# Minibinder variants against a bacterial serine hydrolase family protein

Target, a bacterial serine hydrolase family protein: MTDVIIVHSMHGNSRNHWYQWLEHNLTLEGYDVTLFNFESPEAKTVDQWIEAMTKQINVRKKDTYFVTHGLGSITALKYIEMIDQPIEGFFSIAGFKEDAENIDLDIDLSNVTIDYDNIKKKVDNFYGLSSKNDKYVSYKETQRLMNALEGNLQIVEDGGHFLEEDGFETFTALQDRMQDYMTR

Starting minibinder: MYNFSIEYIERKDLPNGETELVYEAINNDSDEGREKVGEVAIARDRDTGQLYFETNFEGISEDKDEMIDEVMDELAERVESDPELDETITP

The two are predicted to dock like this:
């Protein structure tokens, strides 16, 4: 049984956008889904995200996939650095590298580093999804992240930042893509 | 503006019914002549009908990210200007 861990963006919490929809539909397909939730207005650091992840997430086997959105990609990568359990895959929806300069953030990343060589030893496959018209995170920033991870990047024309405001209360294209990769 | 070539490699018919057309991107300004820089596929999403790209640019430095943008623009223009090509990738 494949485990899936969903890590939301800084633009809301686990009850926003497509996260609950994806959890529900993957659960119906027989996946064991953990929907991470960090909704504290006091959340100002990556360490606070990591502390919350440690309390809610249990990575217990290789057949595990992370699905991450925006800033959630960075916090999930930092969490993965801490664990010993290798995993099968990592999906980044409109993610970016920790040193990206043109992103409006409510969190300080200036002292965050990611050891990409370490990450690539723990995660077998990386997949990105981005949008040419994203006003928050340029698809080029997601490309920079995928280059560092040696992952594949899917770029769509008109997804915005994949928020509910962009029309994403459901995300059938993402679910279909994930199941294609997870079932091979 | 970059000096690049885009050369057709293959058609992939995906299990979900989508069709990807895969191209190799080649930098023509390499010190050693033509340098392969990666692969770009173009397809239409079966759920939305929108064009999408799938890229894998192994070992690409930051200074080549503008080339990727121009490669995608060229592929989109080919599809938009060729009804037979567009029909091929339409699910």
């Amino acid at each position: 049984m494949t485990d899936v861990i969903i890590v939301h963006s800084m633009h809301g919490n686990s009850r926003n956008h497509w996260y609950q929809w994806l959890e529900h539909n993957l659960t119906l397909e027989g996946y064991d889904v953990t929907l991470f939730n960090f909704e504290s207005p006091e959340a100002k650091t990556v360490d606070q995200w990591i502390e919350a992840m440690t309390k809610q997430i249990n990575v217990r086997k290789k057949d595990t996939y992370f699905v991450t959105h925006g800033l959630g990609s960075i916090t999930a990568l930092k969490y993965i650095e801490m664990i010993d359990q290798p995993i099968e895959g990592f999906f980044s929806i409109a993610g970016f590298k920790e040193d990206a300069e043109n992103i409006d953030l409510d969190i300080d990343l200036s002292n965050v580093t990611i050891d990409y060589d370490n990450i690539k030893k723990k995660v077998d496959n990386f997949y990105g999804l981005s949008s040419k018209n994203d006003k928050y995170v340029s698809y080029k920033e997601t490309q920079r992240l995928m280059n560092a991870l040696e992952g594949n990047l899917q770029i769509v024309e008109d997804g915005g930042h994949f928020l509910e405001e962009d029309g994403f209360e459901t995300f059938t294209a993402l679910q279909d893509r994930m199941q294609d990769y997870m079932t091979r | 503006m970059y000096n690049f070539s885009i050369e057709y490699i293959e058609r992939k018919d995906l299990p979900n019914g989508e069709t990807e057309l895969v191209y190799e991107a080649i930098n023509n300004d390499s010190d050693e002549g033509r340098e392969k820089v990666g692969e770009v596929a173009i397809a239409r999403d079966r759920d939305t009908g929108q064009l999408y790209f799938e890229t894998n640019f192994e070992g690409i430095s930051e200074d080549k990210d503008e080339m990727i943008d121009e490669v995608m623009d060229e592929l989109a223009e080919r599809v938009e200007s060729d009804p037979e090509l567009d029909e091929t990738i339409t699910p």

All structures and changes in binding described here are computed, not measured.

1. Leu51Met leaves predicted affinity about where it starts. Leu51, on binder strand 4, only grazes target Val156 and Glu157, and methionine grazes Glu157 alone. Exchanging hydrophobic side chains at such a marginal contact seems to matter little. The starting design remains the template, the design on which each candidate is built.

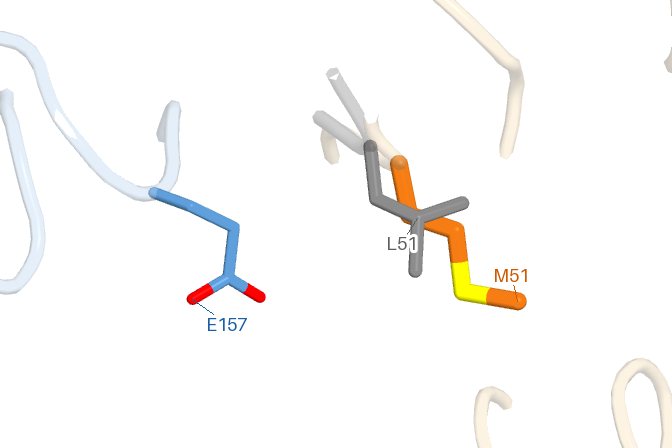
Binder mutation Leu51Met beside target Glu157, with the old side chain in gray, the new one in orange and the target in blue. Here and below, any dashes link polar atoms that lie close in one sampled model; only those that persist from model to model count as bonds in the text.

2. Leu51Tyr + Tyr52Ser comes out far behind in the prediction. In the template, binder Tyr52 on strand 4 rests against Gln154 and Val156 of a target strand. The candidate cannot be placed reliably on the target, so its contacts are unknown. Losing the ring at 52 is a plausible cause, though added bulk at 51 may contribute. Neither mutation is kept.

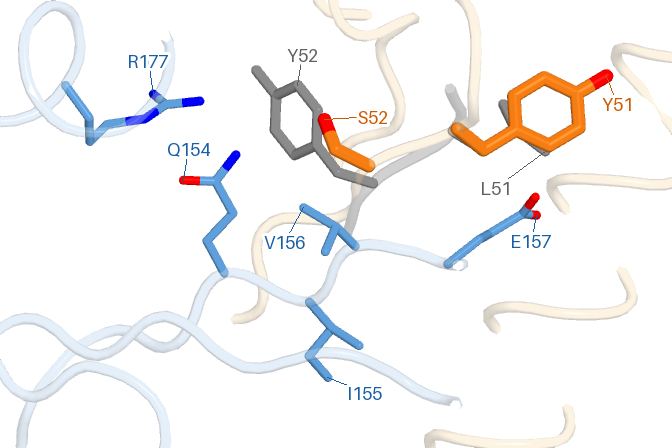
Binder mutations Leu51Tyr + Tyr52Ser with target Gln154, Ile155, Val156, Glu157 and Arg177.

3. With Asp45Pro, computed binding goes down sharply. Binder Asp45 makes only glancing contact with target Ala173, yet the candidate has no dependable bound structure. Proline lacks a backbone amide hydrogen and restricts the chain, so it may distort binder strand 3, where it sits. The template keeps aspartate.

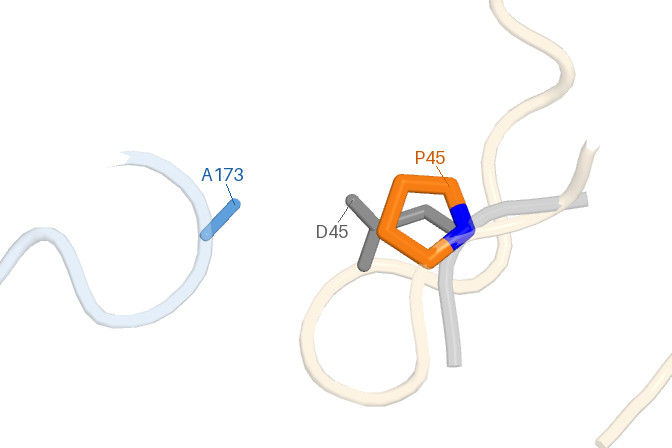
Binder mutation Asp45Pro near target Ala173.

4. Asn16Lys makes no real difference to the modelled interaction. Asparagine in this binder loop just reaches target Asp180. Lysine lies against Asp180 but also brings its positive charge close to target Arg177, and the two effects may cancel. Asn16 stays.

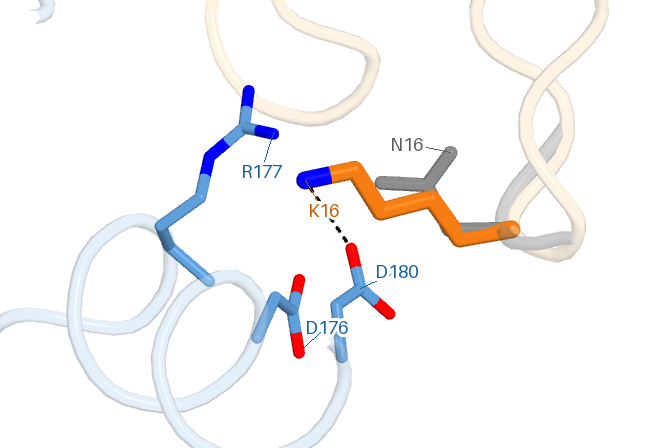
Binder mutation Asn16Lys with target Asp176, Arg177 and Asp180.

5. Tyr52Asp + Glu62Gln makes the modelled interaction much weaker, and no reliable binding arrangement emerges. Glu62, on binder helix 1, has no persistent target contact in this template, whereas Tyr52 covers target Gln154 and Val156. As in candidate 2, suspicion falls on the missing ring, although neither candidate changes it alone. The pair is dropped.

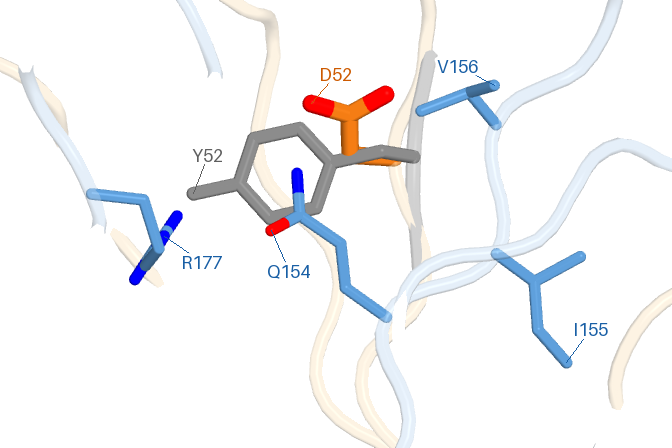
Binder mutation Tyr52Asp, laid onto the template's pose, with target Gln154, Ile155, Val156 and Arg177.

6. For Asp65Phe, predicted affinity increases greatly. Aspartate on binder helix 1 hardly reaches target Lys140, while phenylalanine settles against Gln143 and Arg144 on the same target helix. The long side chains of these residues offer carbon surface that probably suits a ring better than a short carboxylate. Elsewhere, binder Glu62 now meets target Arg144, binder Asn16 rests on target Asp180, and binder Glu58 approaches the like-charged target Glu150. This candidate becomes the template.

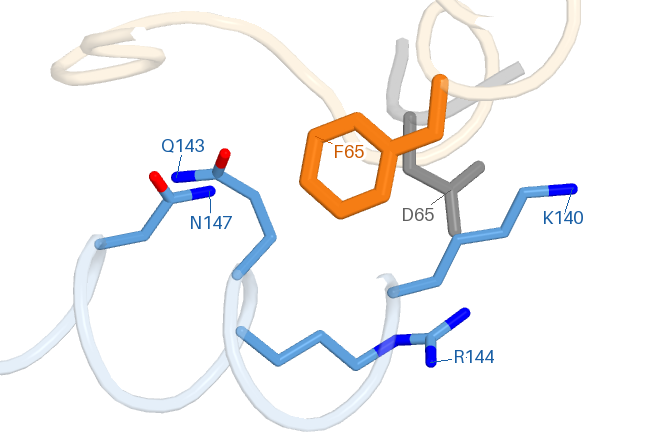
Binder mutation Asp65Phe with target Lys140, Gln143, Arg144 and Asn147.

7. Glu18Asp + Glu54Thr finishes about level with the template in the prediction. Shortening Glu18 on binder strand 2 removes its salt bridge to target Arg177. On strand 4, Glu54 hydrogen-bonds to target Tyr181, whereas threonine only skims target Leu153 and Gln154. Binder Arg46 also stops packing against target Asp176. These contacts appear dispensable here, but the pair is not carried forward.

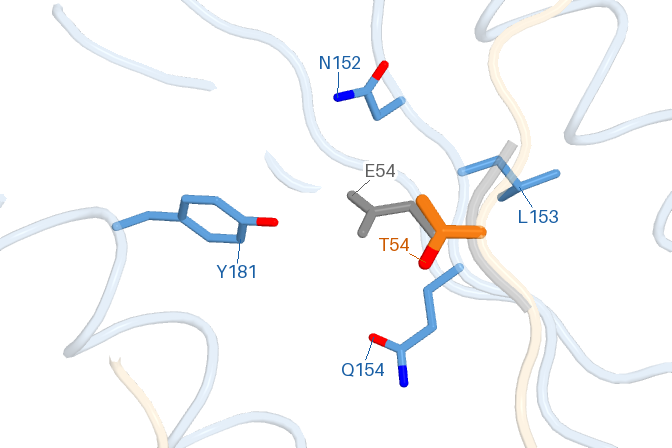
Binder mutation Glu54Thr with target Asn152, Leu153, Gln154 and Tyr181.

8. After Tyr52Phe + Glu54Lys, computed binding is essentially unchanged. Phenylalanine keeps the contacts with target Gln154 and Val156 and adds Arg177, suggesting that the ring matters more than the hydroxyl. Lysine gives up the hydrogen bond to target Tyr181 and lies along Gln154, while binder Asp69 gains packing against target Tyr139. Even a charge reversal at 54 is tolerated in this pairing. The template stands.

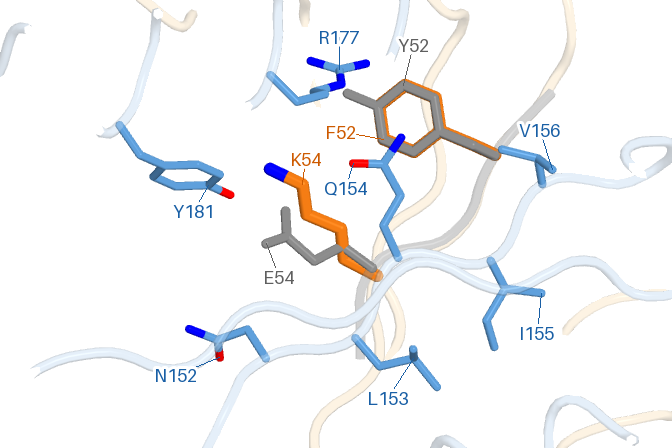
Binder mutations Tyr52Phe + Glu54Lys with target Asn152 through Val156, Arg177 and Tyr181.

9. Glu58Ala improves the modelled interface. Glutamate in this binder loop presses against Glu150 in a target loop, putting negative charges together. Alanine keeps the contact without the charge, so relief of repulsion is the likely benefit. Farther away, binder Asn16 shifts from target Asp180 to Asp176, binder Asp47 gains a hydrogen bond to target Thr172, and binder Glu18 loses its salt bridge to target Arg177. Ala58 joins Phe65 in the template.

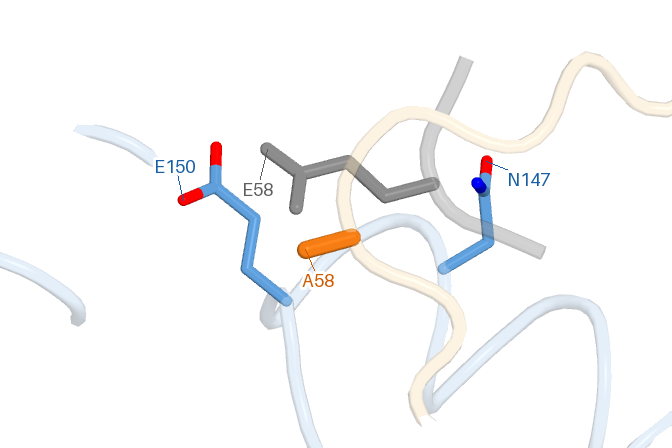
Binder mutation Glu58Ala with target Asn147 and Glu150.

10. With Asn56Thr, predicted affinity decreases. Asn56 on binder strand 4 both packs against and hydrogen-bonds to target Asn152, which threonine scarcely touches. Its shorter, branched side chain probably cannot match the reach of the amide. Binder Thr55 and Met72 gain contacts, but the hydrogen bonds from binder Asn16 and Asp47 disappear. Asn56 is retained.

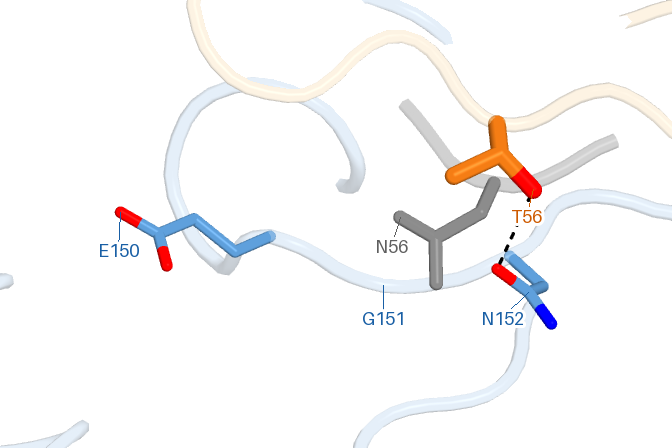
Binder mutation Asn56Thr with target Glu150, Gly151 and Asn152.

11. Under Glu54Trp, the modelled interface deteriorates badly. In this template, binder Glu54 forms a salt bridge with target Arg177 and a hydrogen bond with Tyr181. Tryptophan replaces these with packing against both residues and target Asn152, Leu153 and Gln154. Since threonine and lysine are tolerated in earlier pairs, crowding by the large ring is a likelier explanation than loss of the acid. The mutation is discarded.

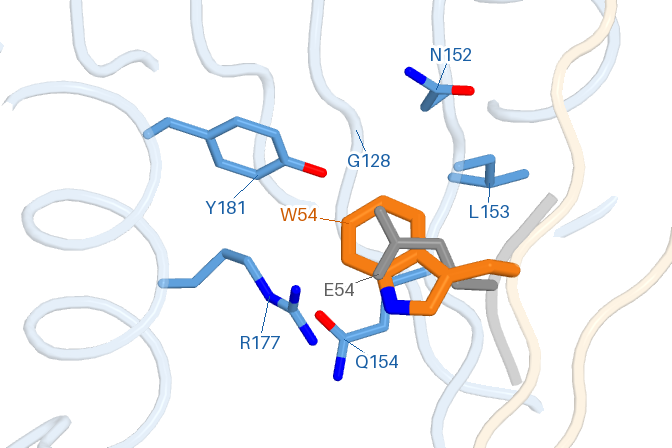
Binder mutation Glu54Trp with target Gly128, Asn152, Leu153, Gln154, Arg177 and Tyr181.

12. Ala58Ser + Glu84Asp falls far behind the template in the prediction. Where binder Ala58 sits against target Glu150, serine only brushes Glu150 and Asn147. Position 84, on binder helix 2, has no lasting target contact with either acid. Binder Asn16 and Asp47 lose their hydrogen bonds while other contacts form. These modest shifts do not readily explain so large a drop, and neither mutation can be singled out. Both are left out.

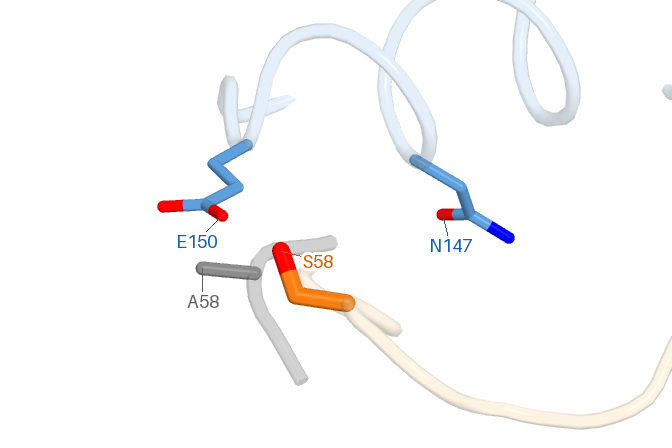
Binder mutation Ala58Ser with target Asn147 and Glu150.

13. Arg46Gly + Asp47Lys sends computed binding steeply down. In this binder loop, Arg46 forms a salt bridge with target Asp176, and Asp47 hydrogen-bonds to target Thr172. Glycine makes no sustained contact, and lysine takes over the bridge to Asp176 while giving up Thr172. Moving the positive charge along the loop apparently does not substitute for the original arrangement, and glycine may also loosen the backbone. The template is unchanged.

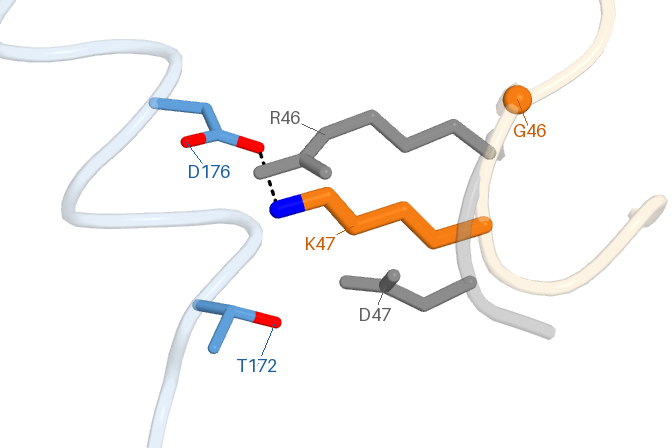
Binder mutations Arg46Gly + Asp47Lys with target Thr172 and Asp176.

14. With Glu62Leu, the modelled interaction gets much weaker. Glu62 on binder helix 1 now both lies against target Arg144 and forms a salt bridge with it. Leucine preserves only the packing, which points to the charge pair as the valuable part. Binder Glu18, Tyr52 and Thr55 gain polar contacts, while Asn16 and Asp47 lose theirs. Glu62 stays.

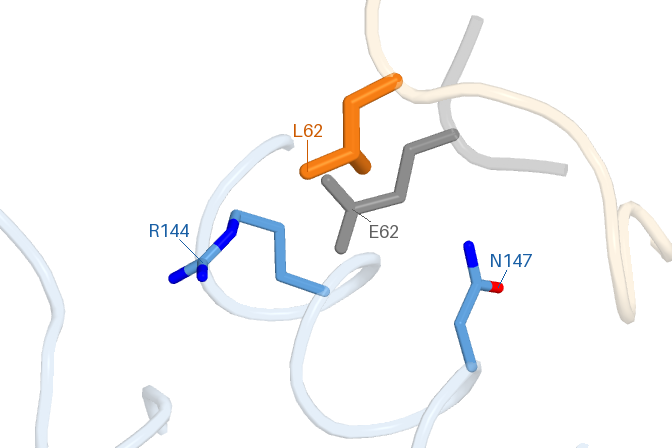
Binder mutation Glu62Leu with target Arg144 and Asn147.

15. Asn16Ile comes out behind in the prediction. Binder Asn16 touches and hydrogen-bonds to target Asp176, whereas isoleucine rests on Asp180. Binder Phe57 also loses packing with target Met146 and a backbone hydrogen bond to Asn147. Given that lysine is tolerated on the starting template, this charged patch seems to prefer a polar partner to a hydrophobic one. The template keeps asparagine.

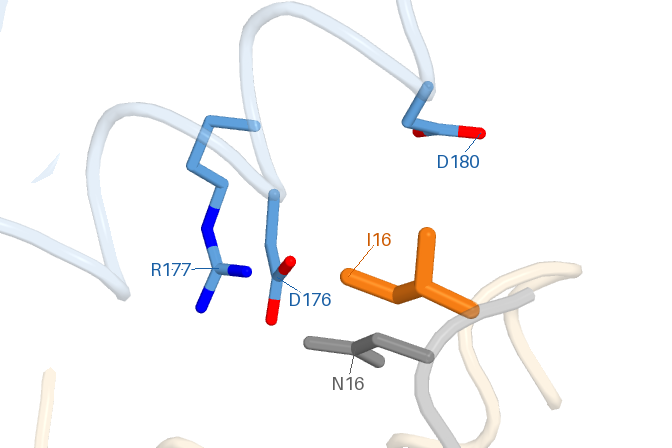
Binder mutation Asn16Ile with target Asp176, Arg177 and Asp180.

16. With Asp47Glu + Phe57Met, the modelled interaction gets stronger. Both positions lie in binder loops. The longer acid at 47 keeps the hydrogen bond to target Thr172 and adds packing against it. Methionine, like phenylalanine, nestles among target Gln143, Met146, Asn147 and Leu153, with its backbone bonded to Asn147 and Gly151. Target Arg177 gains salt bridges from binder Glu18 and Glu20 and a hydrogen bond from Tyr52, while binder Glu54 loses its bond to target Tyr181. Extra reach at 47 or a more adaptable fit at 57 could be responsible. The pair enters the template together.

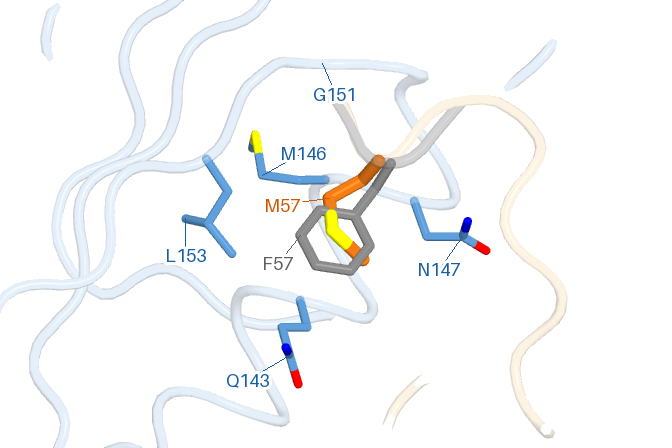
Binder mutation Phe57Met with target Gln143, Met146, Asn147, Gly151 and Leu153.

17. Phe53Asn lowers predicted affinity. Either residue on binder strand 4 makes the same backbone hydrogen bond with target Ile155, so the direct contact does not explain the result. Asparagine generally favors strands less than phenylalanine does and may support this segment less well. Binder Glu18 loses its bridge to target Arg177 and binder Glu47 its bond to target Thr172, although binder Glu54 regains target Tyr181. Phe53 is kept.

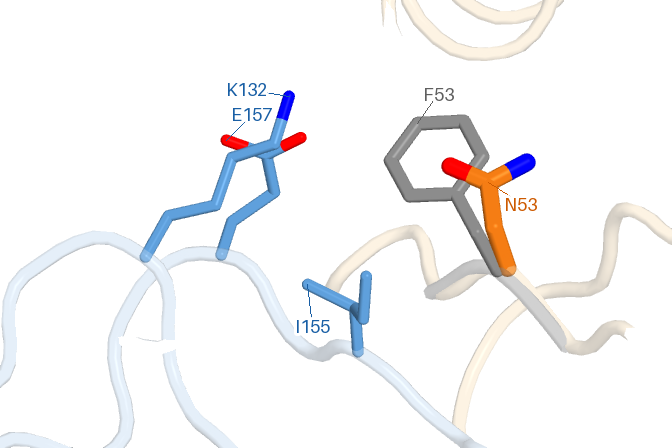
Binder mutation Phe53Asn with target Lys132, Ile155 and Glu157.

18. Phe65His leaves computed binding roughly the same. Phenylalanine on binder helix 1 lies across target Gln143, Arg144 and Asn147, while histidine packs only against Asn147. The benefit in candidate 6 may therefore come from having a ring, or from removing aspartate, more than from those particular contacts. The template keeps Phe65.

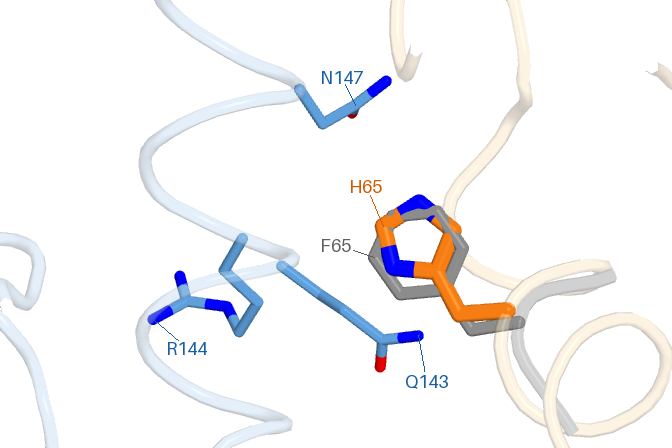
Binder mutation Phe65His with target Gln143, Arg144 and Asn147.

The best design overall is candidate 16, which carries Asp47Glu + Phe57Met + Glu58Ala + Asp65Phe. It comes out far ahead of the starting design in the prediction, and its interface is modelled with confidence.

Final minibinder: MYNFSIEYIERKDLPNGETELVYEAINNDSDEGREKVGEVAIARDRETGQLYFETNMAGISEDKFEMIDEVMDELAERVESDPELDETITP

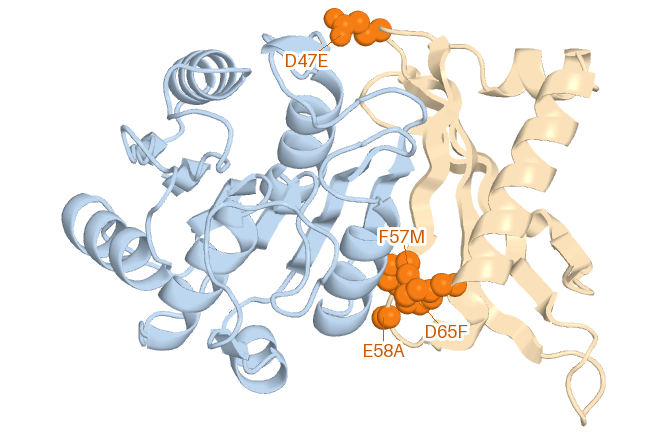
The whole final complex, with the target in pale blue, the binder in pale orange and side chains that differ from the start as orange spheres.

Against this target, the predictions favor a binder strand that pairs through the backbone of Phe53 and Thr55 with target Ile155 and Leu153. Along that binder strand they favor an aromatic ring at 52, phenylalanine over asparagine at 53, and asparagine at 56 to reach target Asn152. The following binder loop does best with a hydrophobic side chain at 57, against target Met146 and Leu153, and small, uncharged alanine at 58, beside target Glu150.

On binder helix 1, the predictions favor phenylalanine or histidine at 65 and an acid at 62 to pair with target Arg144. The target helix bearing Thr172, Asp176 and Arg177 is best met by polar and charged binder residues: an acid at 47, arginine at 46 and a polar residue at 16. Individual salt bridges to target Arg177 appear less critical.

The changes to avoid in the binder, by the same predictions, are proline at 45, tryptophan at the otherwise tolerant position 54, an acid at 58, and hydrophobic replacements at 16 or 62. Small polar residues at 52, serine at 58 and glycine with lysine at 46 and 47 also look unfavorable, though that evidence comes only from paired mutations.